Side-chain preferences for a minibinder to a DUF4145 domain protein

The target is a DUF4145 domain-containing protein from Burkholderiales. Its site is a largely helical surface where aromatic and aliphatic side chains lie among charged ones. The binder has 64 residues, in two helices joined by a loop.

Target sequence: MREVLKKAVDPSDEVVESVKGGESIDIVNDEDDEEKLAREREFKKFTAAIGDEGDPTMLILRAHLFSESLLERYITFKFPRGDKVIENAALSFHQKLIIVDAFDELGDHIISSLRNLNKLRNQCAHQLDKRISDGDVLKVGSPLGTMFTRLRREANFDEIILLRSIINYICGYLTGHCHCYENSTSQKSGK

Starting binder: MSDEEEEEILEEAVRRAERIARDFGDGGDDDDSRFEAWGVYFLVLAILEIARRRVRRRRRRRRR

In silico complex, binder last:
């Protein structure tokens, strides 16, 4: 964790690991380096999709789209012809979430948050001039339990910062699942 | 804007990110712990990215 932090903070580049102690960041295990690179690559995909949106409605729409793509990634890897399921079945977000939940591999807290994100996004589509309230953010984040309490404290009364934090956490968790299955499938897939 | 101000923005981001990683992280071995760690990683990376963007924007303004 610290090594990633130090690299990411030094954008000037060359990234020389900031060497406060050099040694505290020289995890030289090749597996750790690959995982670190994977996290950075996946975070770049997430950042490109979410952007630096200041508008909470647009942030919810983008987070919904990105998380839906992650549900599709998950389904694609879990079924032998999951790509055909995604292409041909015209599944809704809700249906994708039910299918993913049926494998019983994601925590209930994440499934509930995604369900509430979908409900909030649908409200935005059906209600002209919907404004995102503190109660809306609470509904999406509160299933995260203790993590939500920590995120709320860090956001210090800024509900947009809180909403971004909830989205970052949920999308990171779901991205981690997709990455881990993709690695396992590659190893097994000697096909 | 001075190099000292840019450095302070980055150092504050690192301090905040380290606090979050320490306080929110749990290094368990099970799959849930690993996936929660990915969630924490995205929080941390987002804090650092915001700080990097602030420094880049201030460098652009300084050049006019």
């Amino acid at each position: 964790m610290r090594e990633v932090l130090k690299k990411a903070v030094d954008p000037s580049d060359e990234v020389v690991e900031s060497v406060k102690g050099g040694e505290s960041i020289d995890i030289v295990n090749d597996e750790d380096d690959e995982e670190k690179l994977a996290r950075e690559r996946e975070f770049k995909k997430f950042t490109a999709a979410i952007g630096d949106e200041g508008d909470p409605t647009m942030l919810i729409l983008r987070a919904h789209l990105f998380s839906e793509s992650l549900l599709e990634r998950y389904i694609t890897f879990k079924f032998p012809r999951g790509d055909k399921v995604i292409e041909n079945a015209a599944l809704s977000f809700h249906q994708k979430l039910i299918i993913v939940d049926a494998f019983d591999e994601l925590g209930d807290h994440i499934i509930s948050s995604l369900r509430n994100l979908n409900k909030l996004r649908n409200q935005c589509a059906h209600q002209l001039d919907k404004r995102i309230s503190d109660g809306d953010v609470l509904k999406v984040g509160s299933p995260l339990g203790t993590m939500f309490t920590r995120l709320r404290r860090e956001a210090n009364f800024d509900e947009i910062i809180l909403l971004r934090s909830i989205i970052n956490y949920i999308c990171g968790y779901l991205t981690g699942h997709c990455h881990c299955y993709e690695n396992s499938t590659s190893q097994k897939s000697g096909k | 804007m001075s190099d000292e101000e840019e450095e302070e923005i980055l150092e504050e981001a690192v301090r905040r990110a380290e606090r979050i990683a320490r306080d929110f992280g749990d290094g368990g071995d099970d799959d849930d712990s690993r996936f929660e760690a990915w969630g924490v990683y995205f929080l941390v990376l987002a804090i650092l990215e915001i700080a990097r963007r602030r420094v880049r924007r201030r460098r652009r303004r300084r050049r006019r």

All structures and outcomes here are computed, with binding inferred from predicted complexes and never measured. Each variant carries substitutions in the incumbent, the best binder so far, and is compared with it.

The first variant combines E18→L in helix 1 with R34→M and L45→F in helix 2, and predicted affinity is far lower. In the starting design, E18 rests on target L5, R34 forms a salt bridge with target E35, and L45 meets target F43. The variant has no reliable placement, so the loss cannot be traced to one substitution.

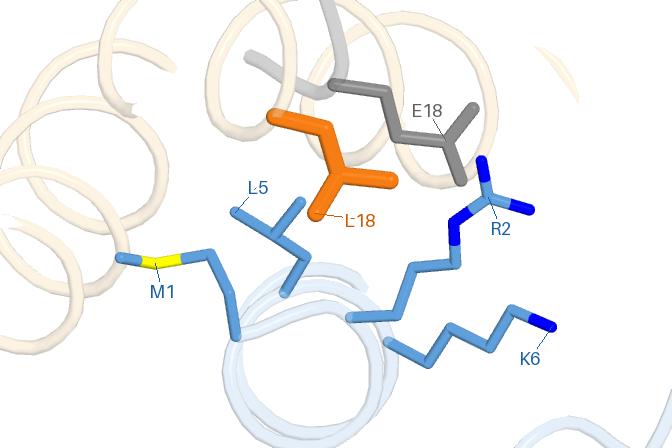
E18→L near target M1, R2, L5 and K6, with the variant laid onto the earlier pose (old side chain gray, new orange, target blue). Dashes in these pictures mark polar contacts in a single prediction; only those that persist from model to model count as bonds in the text.

A17→L with R34→Y gives a poorer predicted binder. Position 17 makes no lasting contact either way. The tyrosine hydrogen-bonds to target E35, replacing the arginine's salt bridge and its contact with target C180. Binder W38 also loses its hydrogen bond to E35, and binder R19 its salt bridge to target E154, so the cost may be spread widely.

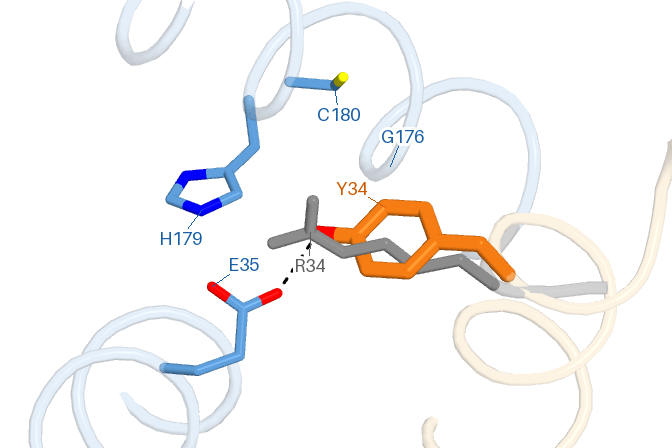
R34→Y with target E35, G176, H179 and C180.

With E11→R and F24→W, both in helix 1, the modelled interface improves. Tryptophan keeps the phenylalanine's contacts with target M147, R150 and E154 and adds L151, while position 11 stays clear of the target. The larger ring plausibly covers more nonpolar surface, although the pose also shifts. This variant becomes the incumbent.

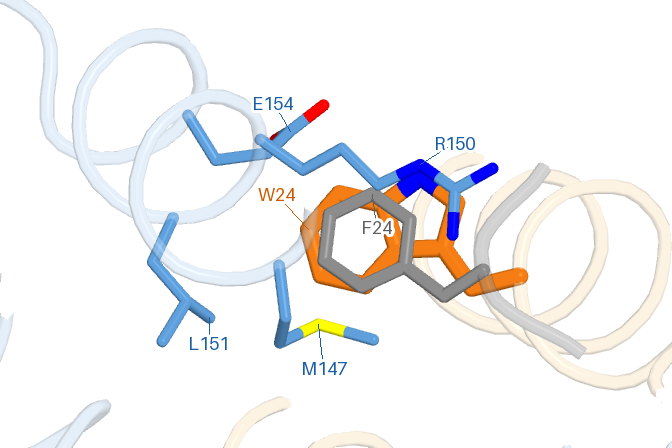
F24→W with target M147, R150, L151 and E154.

Y41→F and F42→K, neighbours in helix 2, are predicted to diminish binding sharply. Binder Y41 lies against target V4 and R39, and F42 sits in a pocket formed by target E42, F43, F46, N168, C171, G172 and T175. No dependable pose remains. Burying a charge among those rings is the likelier problem, though the pair is not separated.

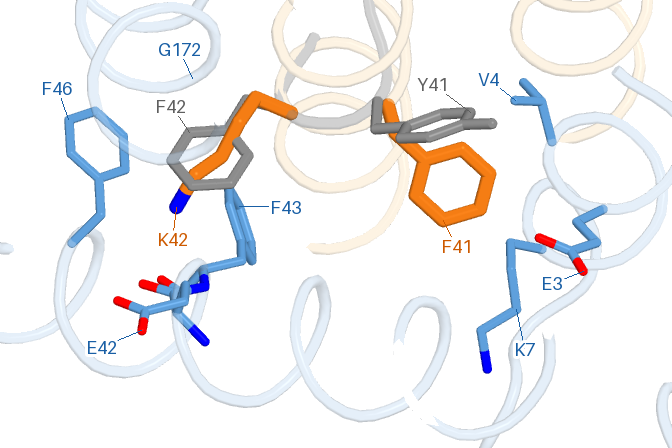
F42→K and Y41→F, laid onto the earlier pose, near target V4, E42, F43, F46 and G172.

The variant with D23→E, F35→G, E36→A and L45→N is superior by the score. Glycine gives up the ring's packing on target Y173, G176, H177 and C180, alanine only grazes Y173, and position 23 still just brushes target R150. Asparagine keeps target F43, adds S24 and hydrogen-bonds to the backbone of I25. The binder shifts, bringing its R11 onto target P11. Shedding bulk may allow a better seating, and all four substitutions are carried forward.

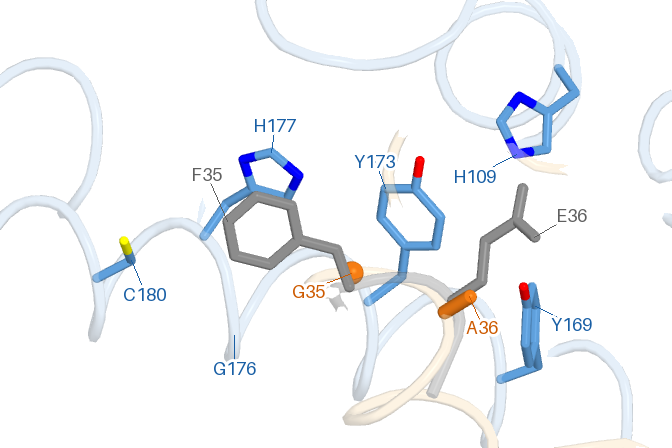
F35→G and E36→A with target Y169, Y173, G176, H177 and C180.

A36→V, F42→M, N45→Q and R52→E leave predicted affinity about level. Valine remains marginal, and methionine fills the pocket without reaching target C171. Glutamine drops the bond to target I25, and glutamate drops the arginine's bonds to the backbone of target V19 and E23. In the shifted pose, a salt bridge from binder D26 to target R150 may compensate. The incumbent stays.

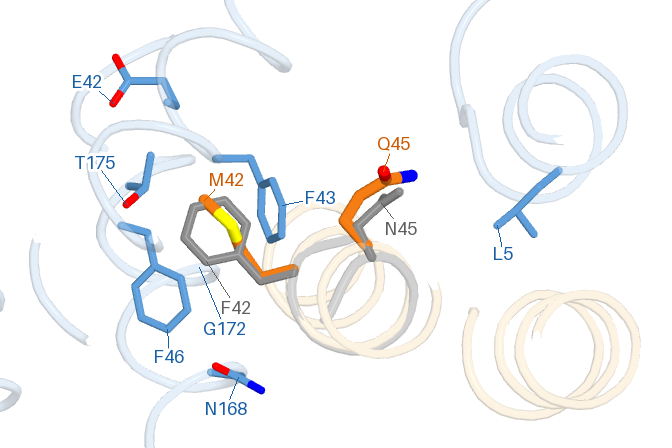
F42→M and N45→Q with target E42, F43, F46, N168, G172 and T175.

R19→Y with A37→K makes little difference to the score and is not kept. Tyrosine gives up the salt bridge to target E154, while lysine reaches target V28, where alanine only skimmed I27. Either these changes offset each other or neither matters much.

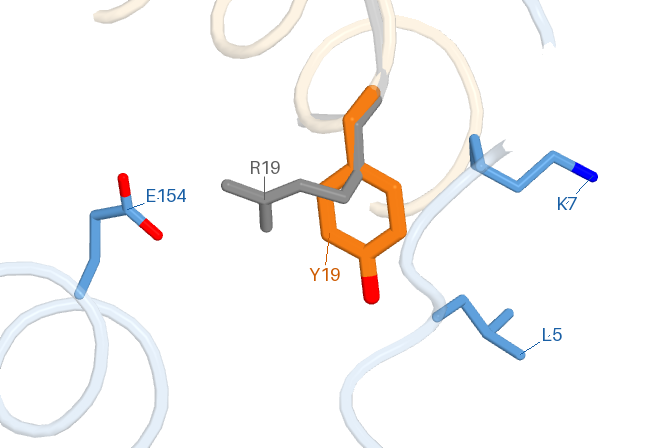
R19→Y with target L5, K7 and E154.

G25→E, Y41→W and L43→V together are predicted to boost binding. Tyrosine touched target D26, I27 and R39, whereas tryptophan spreads across S24, I27, V28, R39, E40 and F43. Valine keeps target L151 and Y169 and trades S165 for N168, and the new glutamate hardly meets the target. The broad indole, bridging a target loop and helix, is a plausible source of the gain, but is not tested alone. This is the new incumbent.

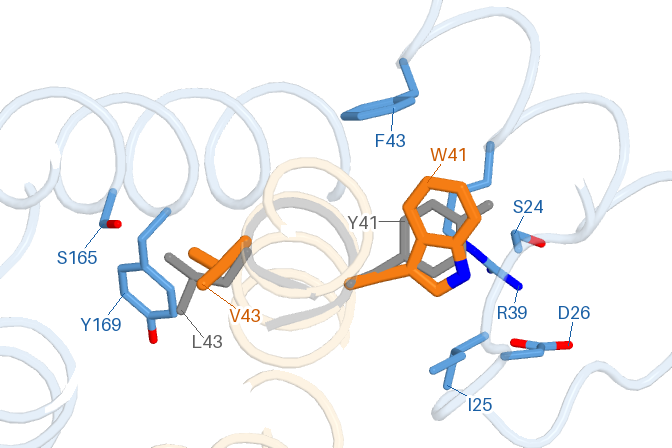
Y41→W and L43→V with target S24, I25, D26, R39, F43, S165 and Y169.

Under E25→L and F42→M, the modelled interface deteriorates. Leucine settles on target I27, but methionine loses target E42, C171 and T175, and binder E23 loses its backbone hydrogen bond with target R150. A flexible chain probably fills the pocket less fully than a ring, although methionine was tolerated earlier in different company.

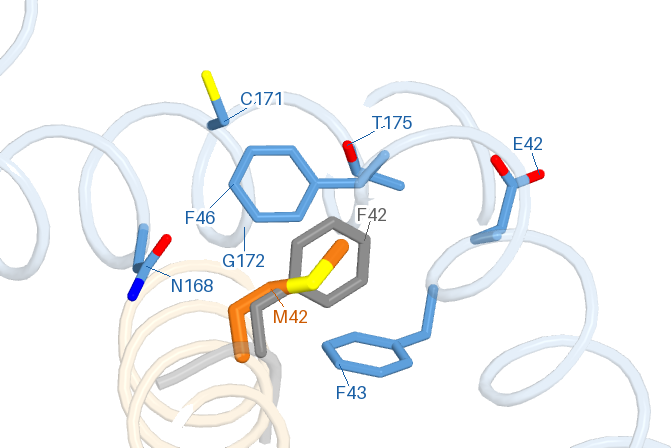
F42→M with target E42, F43, F46, N168, C171, G172 and T175.

E7→K, L10→F, E25→R and R53→A yield a comparable predicted binder. Lysine replaces a like-charge approach to target D13 with a salt bridge to E17, while alanine removes a salt bridge to target D52. Position 10 rests on target K20 as before, and position 25 remains peripheral. One ion pair may simply offset the other, and the incumbent stands.

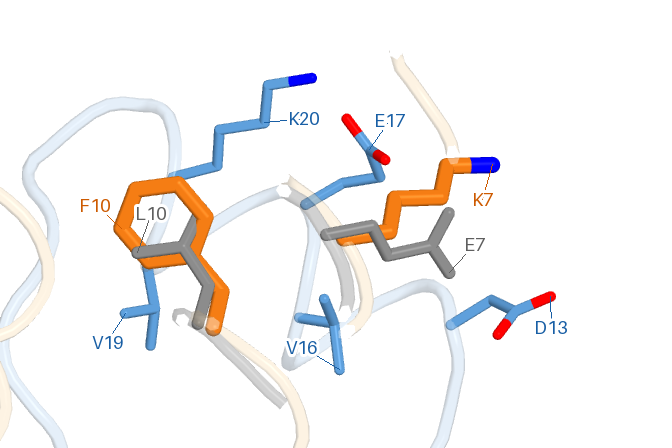
L10→F and E7→K with target D13, V16, E17, V19 and K20.

The combination R11→Q, E23→T, A36→S and F42→Y is far inferior by the score. Binder R11 loses target P11, D13 and V16, position 23 loses its salt bridges to target R150 and R153, and position 36 leaves target Y173. Tyrosine lands outside the pocket, on target K84, V85 and N88, so the binder has moved to another surface. The hydroxyl may fit the pocket badly, but several anchors disappear together.

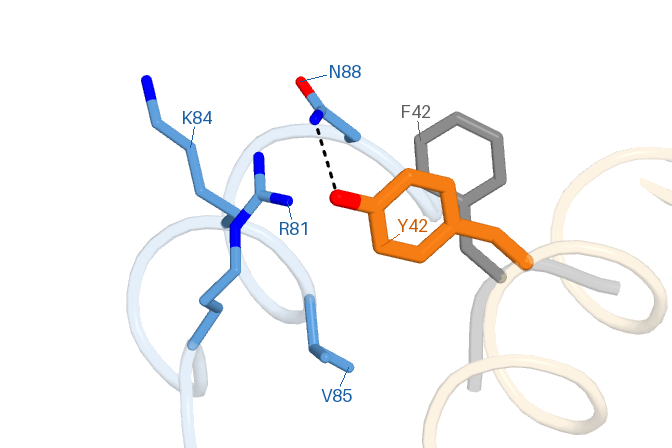
F42→Y with target R81, K84, V85 and N88, the old binder laid onto the new pose.

Predicted affinity is lower with R16→L, A37→Y and A46→F. Leucine weakens the contact with target E154. Tyrosine packs against target I27, V28 and R39, and phenylalanine leaves target F43 for I161, R164, S165 and N168. Meanwhile binder W41 loses I27 and V28, and binder D31 its hydrogen bond to target H109. The added rings may displace useful contacts.

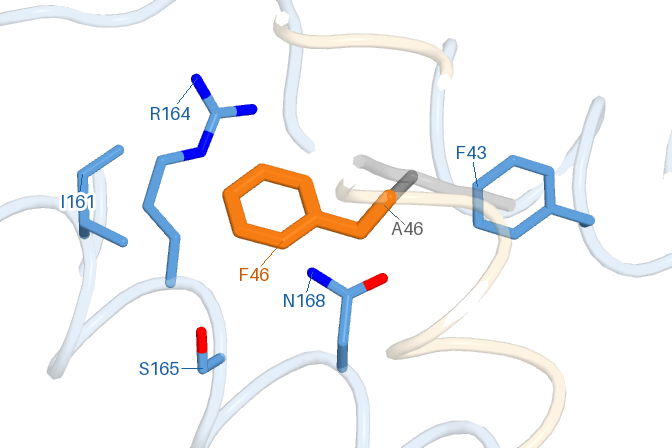
A46→F with target F43, I161, R164, S165 and N168.

E7→D, D31→N and R52→E make a poorer predicted binder. Position 7 moves away from target D13. In the binder's loop, D31 hydrogen-bonds to target H109 and Y173, whereas asparagine holds neither. Glutamate 52 exchanges bonds to the backbone of target V19 and E23 for a salt bridge to R2, and the pose shifts. Since R52→E was tolerated in an earlier combination, suspicion leans toward position 31.

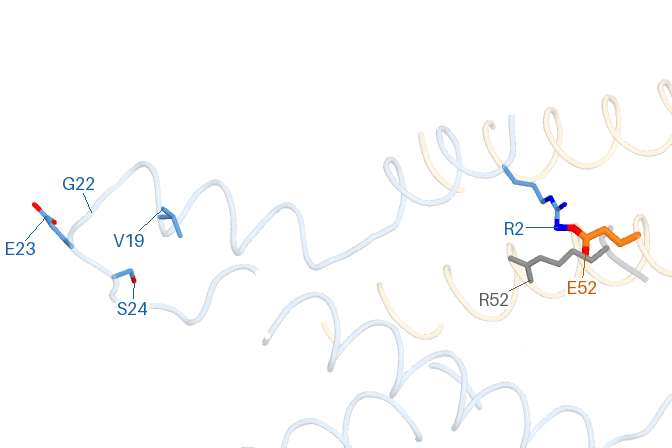
R52→E with target R2, V19, G22, E23 and S24.

The modelled interface holds roughly steady with A21→V, R34→I and A46→L. Valine loses target I27. Isoleucine gives up salt bridges to target D30 and E35, but escapes the like charge of R39 and packs on H177 and C180. Leucine leaves target F43 for R164, S165 and N168, suggesting some room at position 46. The incumbent is retained.

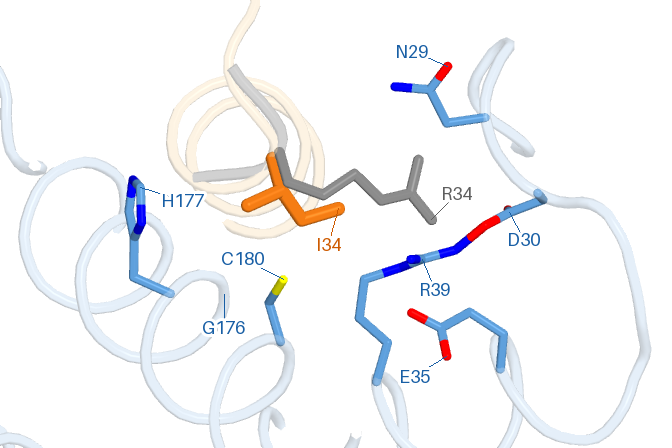
R34→I with target D30, E35, R39, H177 and C180.

E23→D, D31→I, S33→M and V40→Q are predicted to diminish binding. The shorter acid loses target R150 and R153 and sits near the like-charged E154. Isoleucine cannot make the aspartate's hydrogen bonds to target H109 and Y173, and methionine makes only glancing contact. Glutamine leaves target I27 and Y169 for M147. Any of these losses could contribute, though this echoes the earlier setback on replacing D31.

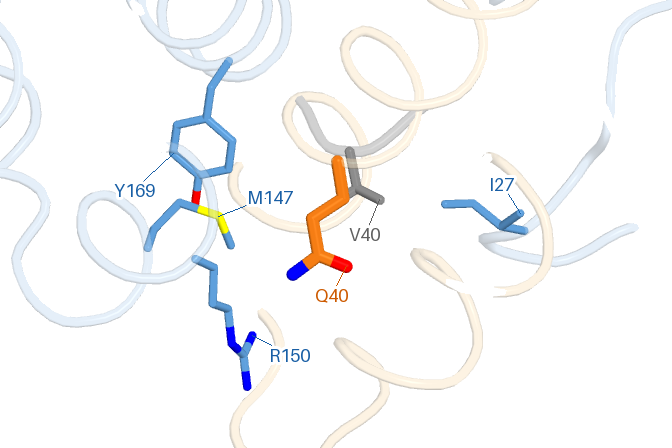
V40→Q with target I27, M147, R150 and Y169.

With R19→Q, I20→F and R34→E, predicted affinity is essentially unchanged. Phenylalanine extends position 20 from target E154 to M147, R150 and L151, but binder E23 loses its salt bridge to R150. Glutamine sheds both attraction to target E154 and repulsion from R153. Glutamate 34 keeps only target C180, again suggesting that this arginine's salt bridges are dispensable.

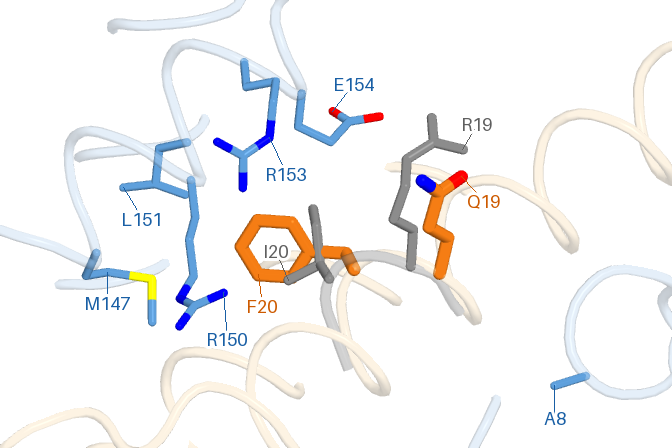
I20→F and R19→Q with target M147, R150, L151, R153 and E154.

The best design overall is the incumbent, carrying E11→R, D23→E, F24→W, G25→E, F35→G, E36→A, Y41→W, L43→V and L45→N. It is a far better predicted binder than the start, and its interface is modelled with confidence.

Final binder: MSDEEEEEILREAVRRAERIAREWEDGGDDDDSRGAAWGVWFVVNAILEIARRRVRRRRRRRRR

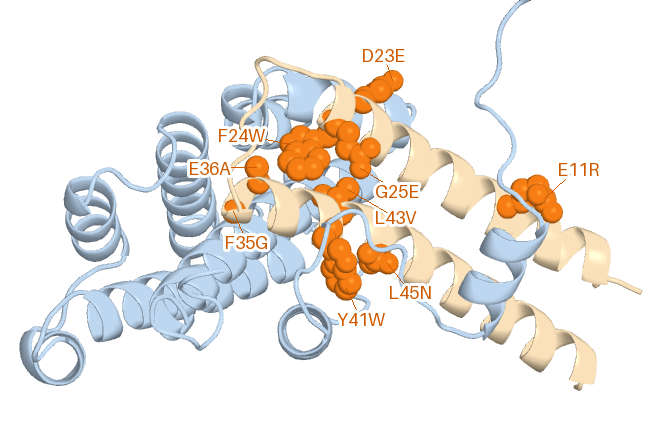
The final complex, with the target pale blue, the binder pale orange and side chains that differ from the start as orange spheres.

The predictions favor a nonpolar core on binder helix 2: phenylalanine at 42 in the pocket by target F43 and F46, tryptophan at 41 across target I27, V28 and R39, and valines at 40 and 43 against target Y169. W38, never varied, covers target T175, G176 and H179. Small residues at 35 and 36 accompany this fit, as does asparagine at 45, bonded to the backbone of target I25.

Around that core, the favored design has tryptophan at 24 on target M147, glutamate at 23 for target R150 and R153, arginine at 11 for target P11 and D13, and aspartate at 31 for target H109 and Y173. Positions 19 and 34 appear more forgiving. The predictions argue against lysine or tyrosine at 42, replacing D31, and adding rings at 37 and 46 together, and give methionine at 42 no advantage. Because every variant changes several residues, these preferences remain inferences from combinations.